User: The target is a YlxR domain-containing protein from Spiroplasma, possibly one domain of it: MVNKQIILRKDVASNKMYPKQEMIRIVKNNEGQIFIDLSKKANGRGAYLKPDPQAVEKIKKTRALERCLKVKITPEIYDLILKEINDNWD

The starting binder is a nanobody: QVKLEESGGGSVQAGGSLRLSCAASGHLSSDPYMGWFRQVPGKEREGVARIRLDVGLRWYADSVRDRFTISQDNAKNTVYLQMNSLKLEDTAIYYCTLKQRDPYDPSKFISVWGQGTQVTVSS

Predicted structure:
């Protein structure tokens, strides 16, 4: 018998809990590189973000991603996240 | 050239359930997303649910979350939309979509749309 449990994580934009399968992971790896971890398997400090159209604007205003990853987030990283969200929506 | 085969639409009373299917025929490229948009005549299309097939990333519109569930069978390149607790406002034409990178220009995405499946919810 196989039981699959839904694993919930906090969405850093809304502070609400959502299934991991509905979110993207932003990771700061051990070398300090910041990237989108779609596999959710990369080592490092991670933050989860529900990829809604307004998510990037919200986390820019609150600086939630910077607090979660303990690093300044450059405009280039926000642009990468926005592109991933827009690719999802097309 | 990929084509989409849609099935599962129909009529149901409010509170009922329907299950939509969409099968992709042909080779899938990289970064494939499959899912549904819906359209009420006279209104803009809206996204309903989508799944990125290679990693299982799922998305739902707020109006359907917790009522609709998208799932995949990668062995058949098929996605399913289980629609529960249907409401009158869910009445629409549901279009299966596939978005994937263009195999001849992987920097771009291309989209394929199904012909649409009518879903009618009555009181």
């Amino acid at each position: 018998m196989v039981n699959k449990q839904i694993i919930l994580r906090k969405d850093v934009a809304s502070n609400k809990m959502y299934p991991k399968q509905e979110m993207i992971r932003i990771v700061k790896n051990n070398e300090g590189q910041i990237f989108i971890d779609l596999s959710k398997k990369a080592n490092g400090r991670g933050a989860y973000l529900k990829p809604d159209p307004q998510a990037v604007e919200k986390i820019k205003k609150t600086r939630a991603l910077e607090r979660c990853l303990k690093v300044k987030i450059t405009p280039e990283i926000y642009d990468l996240i926005l592109k991933e969200i827009n690719d999802n929506w097309d | 050239q990929v084509k989409l085969e849609e099935s599962g639409g129909g009529s149901v009373q409010a509170g009922g359930s329907l299950r939509l299917s969409c099968a992709a025929s042909g080779h899938l490229s990289s970064d494939p997303y499959m899912g549904w948009f819906r359209q009420v005549p006279g209104k803009e299309r809206e996204g309903v649910a989508r799944i990125r097939l290679d990693v299982g990333l799922r998305w739902y519109a707020d109006s359907v979350r917790d009522r609709f569930t998208i799932s995949q069978d990668n062995a058949k390149n098929t996605v399913y939309l289980q629609m529960n607790s249907l409401k009158l406002e869910d009445t629409a034409i549901y279009y299966c979509t596939l978005k994937q990178r263009d195999p001849y220009d992987p920097s771009k995405f291309i989209s394929v749309w199904g012909q649409g499946t009518q879903v009618t919810v009555s009181s």

Where does it sit?

Reply: The structures and binding effects here are computed rather than measured, and may be mistaken. Numbering runs sequentially along each chain, not by an antibody scheme.

The nanobody covers two patches. One is the target's acidic stretch from E84 to D90, where binder R52 forms a salt bridge with E84, and binder Y33, R50, W59, K99 and F109 also make contact. The other spans target Y18 to I24 and meets binder L57, R58, Y60 and R65. Each variant is built on the best design so far, called the template, and compared with it.

User: Does Y33H with V55Y favour binding or disfavour it?

Reply: Neither, the prediction suggests, so the template stays. In CDR1, Y33 hydrogen-bonds to target E84 and rests against N88, whereas histidine hydrogen-bonds to N88. In CDR2, V55 only grazes target L38, while the larger tyrosine lies against L38 and S39. Binder R101 also gains a salt bridge to target D87, yet these new contacts bring no net benefit.

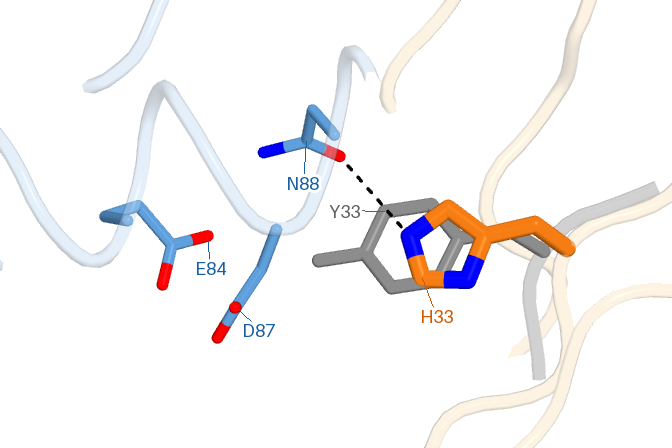
Y33H is shown with the old side chain in gray, the new one in orange, and target E84, D87 and N88 in blue. These views use one predicted model apiece and draw its polar contacts as dashes; the description keeps to bonds found in a majority of the models.

User: Do Y33F, R52H and L57F make this a weaker binder?

Reply: Yes, far weaker in the prediction, with no reliable pose. Phenylalanine lacks the hydroxyl of Y33, and histidine is shorter than R52 and mostly neutral, so both polar links to target E84 are probably lost. A rigid ring may also fit poorly where L57 nestles against target E22, M23 and I24. No single change can be blamed.

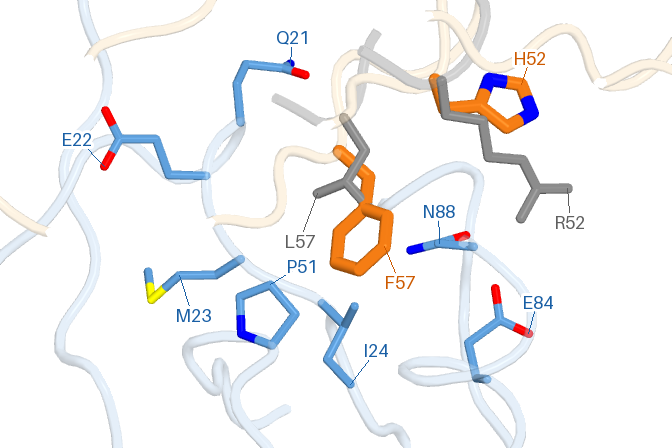
L57F and R52H are shown near target Q21 to I24, E84 and N88.

User: Can the Y33K variant out-bind the template?

Reply: No, it is predicted to tie and is not kept. Lysine gives up the hydrogen bond to target E84, makes one to the D87 backbone, and lies along D87 and N88. Meanwhile binder K99 loses its own bond to that backbone, so gains and losses may cancel.

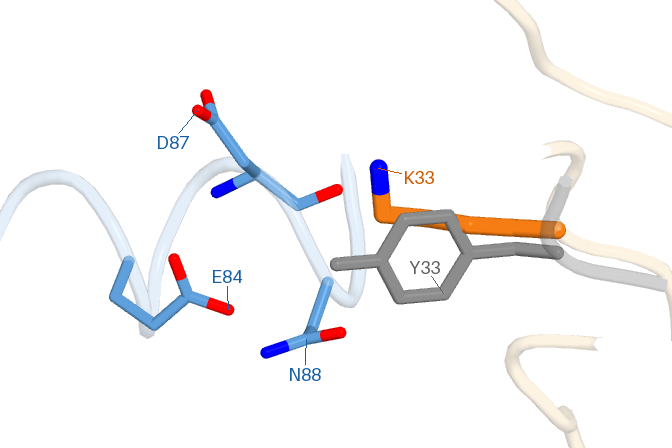
Y33K is shown beside target E84, D87 and N88.

User: How do R52L, V55I and S111N change affinity?

Reply: They are predicted to lower it sharply, leaving the binder's placement uncertain. In the template, V55 hardly reaches target L38 and S111 in CDR3 has no stable partner. That makes R52L the likeliest cause, since leucine cannot form the salt bridge to target E84, although this variant does not isolate it.

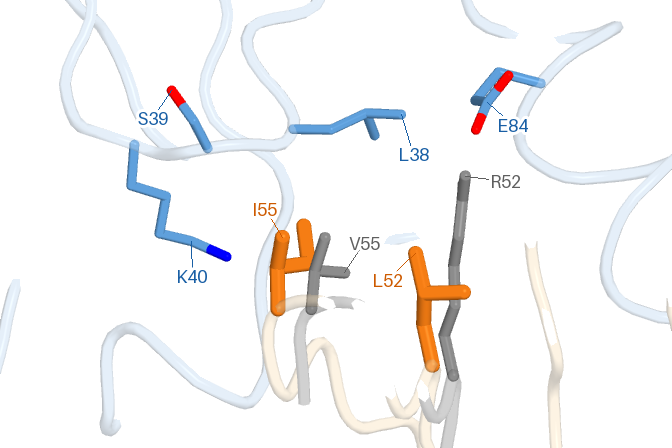
V55I and R52L are shown with target L38, S39, K40 and E84.

User: Should R50E with L57I be considered a downgrade?

Reply: Yes, a large predicted downgrade, without a dependable pose. R50 in CDR2 hydrogen-bonds to the backbone of target N88 and leans on W89. Glutamate cannot donate that bond and brings negative charge toward an acidic surface. Isoleucine branches closer to the backbone than leucine, which could also disturb the fit against target E22 to I24.

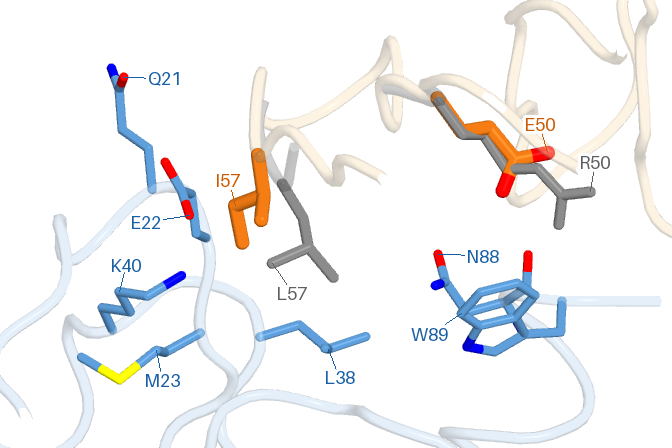
L57I and R50E are laid onto the template's pose, near target E22, M23, N88 and W89.

User: Does R50I with F109H favour binding or disfavour it?

Reply: It strongly disfavours predicted binding, and no convincing complex emerges. Isoleucine cannot replace the hydrogen bond from R50 to target N88, and histidine puts a smaller, more polar ring where F109 in CDR3 covers target D87. Either change, or both, could be responsible.

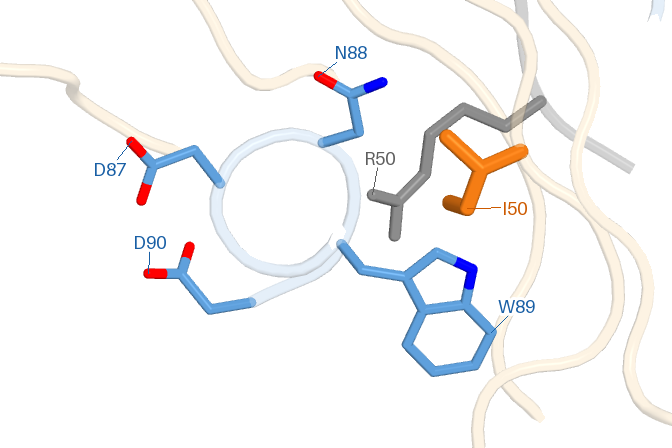
R50I is shown with target D87, N88, W89 and D90.

User: Does Y33R make this a weaker binder?

Reply: No, it is predicted to make a stronger one, and this becomes the template. In place of tyrosine's bond to target E84, arginine hydrogen-bonds to both N88 and the D87 backbone, while binder R101 gains a salt bridge to D87. Since lysine only tied, positive charge alone seems insufficient. Arginine's broad tip carries several hydrogen-bond donors and may better suit this end of the target's helix.

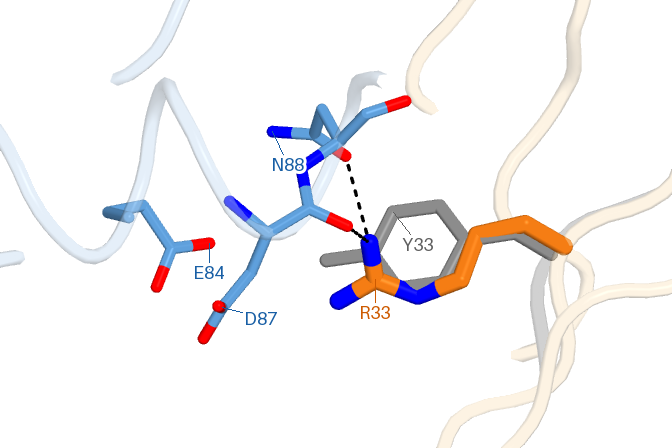
Y33R is shown beside target E84, D87 and N88.

User: Can a variant with G56T and F109Y out-bind the new template?

Reply: No, it is expected to fall short. Position 56 still only brushes target Q21, and tyrosine covers D87 as phenylalanine does. Elsewhere, binder R58 loses a hydrogen bond and packing with target Q21, and R101 loses its bridge to D87. Those losses may outweigh the gains, which include a salt bridge from binder R50 to target D90 and contact between binder F37 and target W89.

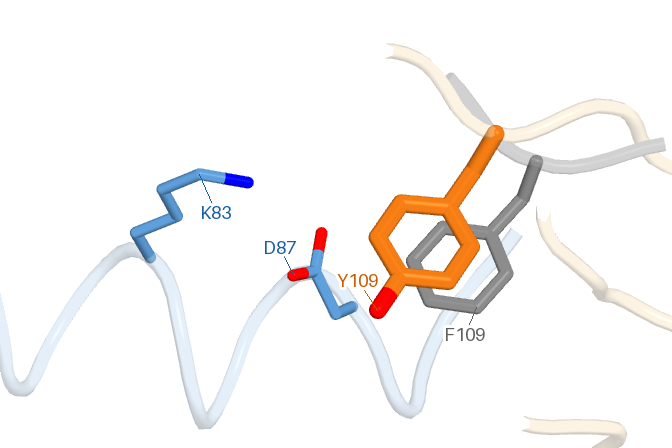
F109Y is shown with target K83 and D87.

User: How do R50H, R58I and K99R change affinity?

Reply: They raise predicted affinity, and all three join R33 in the template. The contacts do not explain why. H50 only skims target N88, giving up arginine's backbone hydrogen bond and its packing against N88 and W89. I58 loses one hydrogen bond to target Q21 but keeps the packing and the backbone-to-backbone bond, which needs no particular side chain. R99 touches target D90 without lysine's salt bridge. Credit belongs to the set.

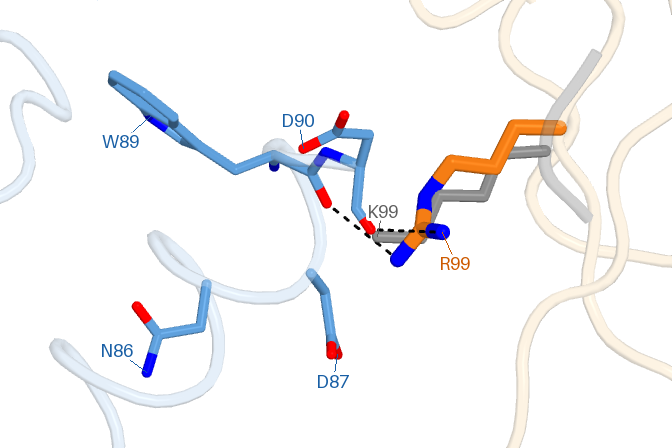
K99R is shown with target N86, D87, W89 and D90.

User: Is G56N with R101N a downgrade from that template?

Reply: Yes, a severe one as modelled. N56, like glycine, makes little contact with target Q21. R101 in CDR3 bridges to target D87 despite lying near the positive K83, whereas the short, neutral asparagine finds no lasting partner. Losing the bridge may cost more than relieving the repulsion gains, though replacing glycine could also strain CDR2.

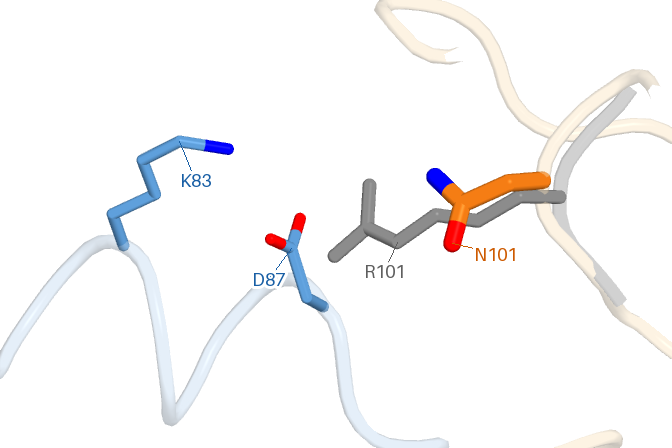
R101N is shown with target K83 and D87.

User: Does L57K with F109I favour binding or disfavour it?

Reply: It heavily disfavours binding in the prediction, and the pose becomes unreliable. Lysine puts a charge where leucine fits against target E22, M23 and I24, a partly nonpolar surface. Isoleucine also reshapes the contact with target D87, so the two effects cannot be separated.

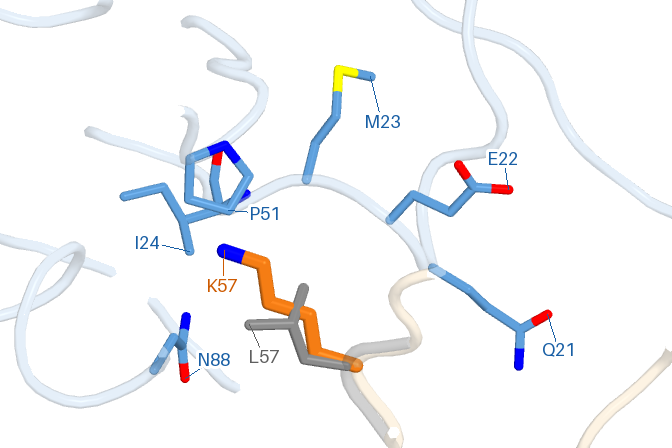
L57K is laid onto the template's pose, near target Q21, E22, M23 and I24.

User: Does S111A weaken the binder?

Reply: No, predicted binding is about the same, and the template keeps serine. Neither residue makes a consistent target contact here, so removing the hydroxyl plausibly costs little.

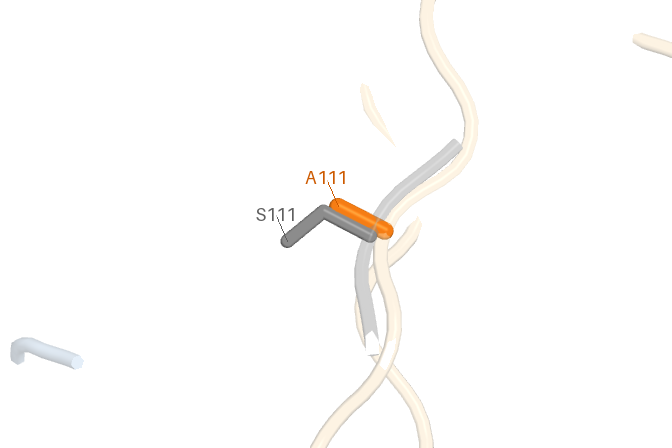
S111A is shown with no target residue close enough to be drawn.

User: Can L57R with I58Y out-bind the template?

Reply: No, it is predicted to fall far short. R57 gains a salt bridge to target E84 and still touches E22 and I24, but loses M23. Y58 lies against target Q21 and E22 without the backbone-to-backbone bond to Q21. Binder R101 also loses its bridge to D87, although H50 gains contact with target N88, and W59 with P51 and D52. The added contacts apparently cannot make up for those lost.

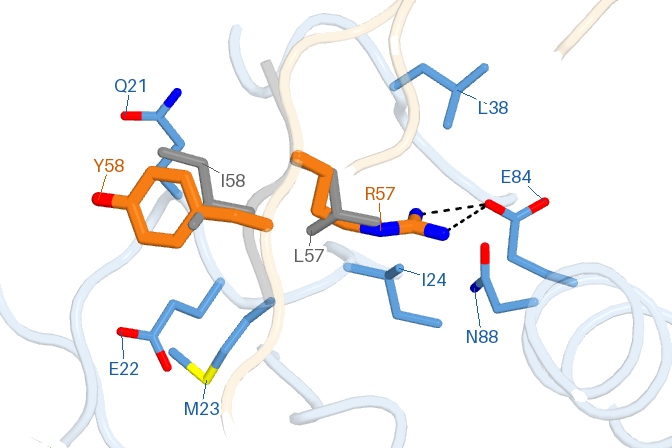
L57R and I58Y are shown near target Q21 to I24 and E84.

User: How do I58M and F109M change affinity?

Reply: They are expected to raise it, and both enter the template. M58 preserves the backbone bond and packing with target Q21, and M109 still covers D87. Around them, binder R33 settles against target D87, H50 against N88 and W59 against P51, while L57 loses I24. Flexible, unbranched methionines may let the interface seat more closely, but neither is tested alone.

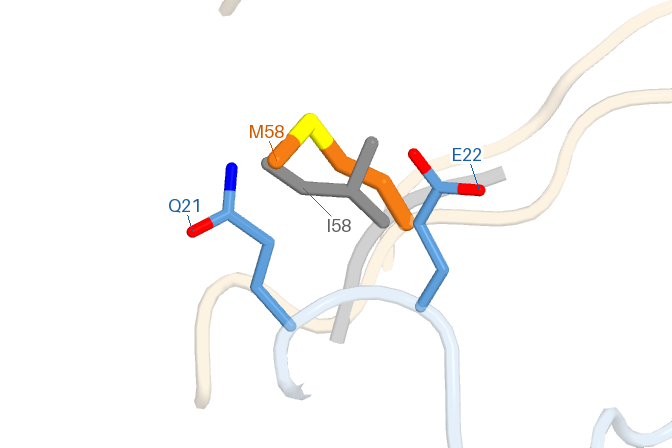
I58M is shown with target Q21 and E22.

User: Should R33Q with W59E count as a downgrade?

Reply: Yes, a major predicted downgrade, with no trustworthy placement. R33 lies against target D87 and hydrogen-bonds to N88, and glutamine is shorter and uncharged. W59 in CDR2 contacts target P51 and W89 and hydrogen-bonds to D52. Glutamate removes that broad ring and may repel D52. Both changes could contribute.

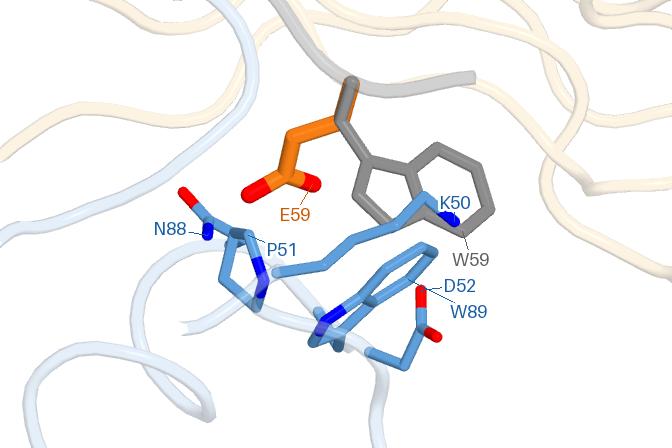
W59E is laid onto the template's pose, near target P51, D52 and W89.

User: Does R33W favour binding or disfavour it?

Reply: It greatly disfavours computed binding, and no clear pose remains. Tryptophan probably cannot reproduce arginine's fit against target D87 and N88. Since tyrosine, histidine and lysine are accommodated here in earlier designs, its rigid bulk is a likelier problem than lost charge alone.

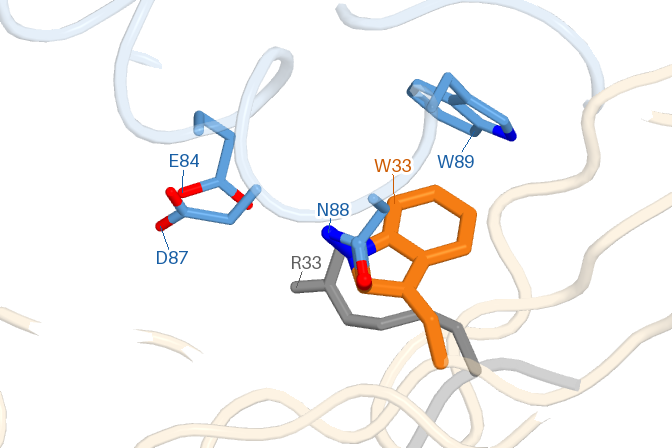
R33W is shown with target E84, D87, N88 and W89.

User: Which design is best overall?

Reply: The template carrying Y33R, R50H, R58M, K99R and F109M relative to the start. It is predicted to bind far better than the starting nanobody, with moderate confidence in the modelled interface.

Its sequence is: QVKLEESGGGSVQAGGSLRLSCAASGHLSSDPRMGWFRQVPGKEREGVAHIRLDVGLMWYADSVRDRFTISQDNAKNTVYLQMNSLKLEDTAIYYCTLRQRDPYDPSKMISVWGQGTQVTVSS

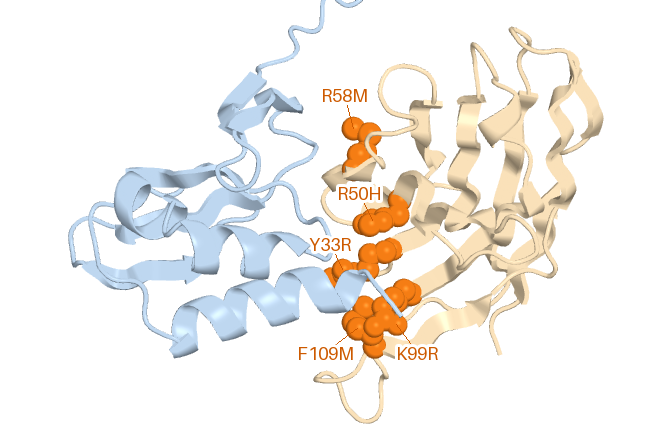
The whole final complex is shown with the target in pale blue, the binder in pale orange, and side chains that differ from the start as orange spheres.

User: What does this target want from a binder?

Reply: Along the acidic stretch, the predictions favour arginines: binder R33 against target D87 and N88, with R52, R101 and R99 bridging to E84, D87 and D90 respectively in the final complex. Only the benefit of R33 is isolated by a single change. Uncharged side chains fit between them, with H50 on target N88 and W89, and M109 on D87.

Across CDR2, they favour nonpolar packing: L57 on target E22 and M23, M58 on Q21 with its backbone bond intact, and W59 on P51 and W89. Framework residues add support, with binder D62 pairing with target K16 and K50, and binder R65 with E22.

They argue against tryptophan at binder position 33. Replacing R52, G56, L57, W59 or R101, or putting glutamate or isoleucine at 50, also looks risky, although those changes always come with others. An extra salt bridge does not ensure stronger predicted binding when existing packing and backbone bonds are lost alongside it.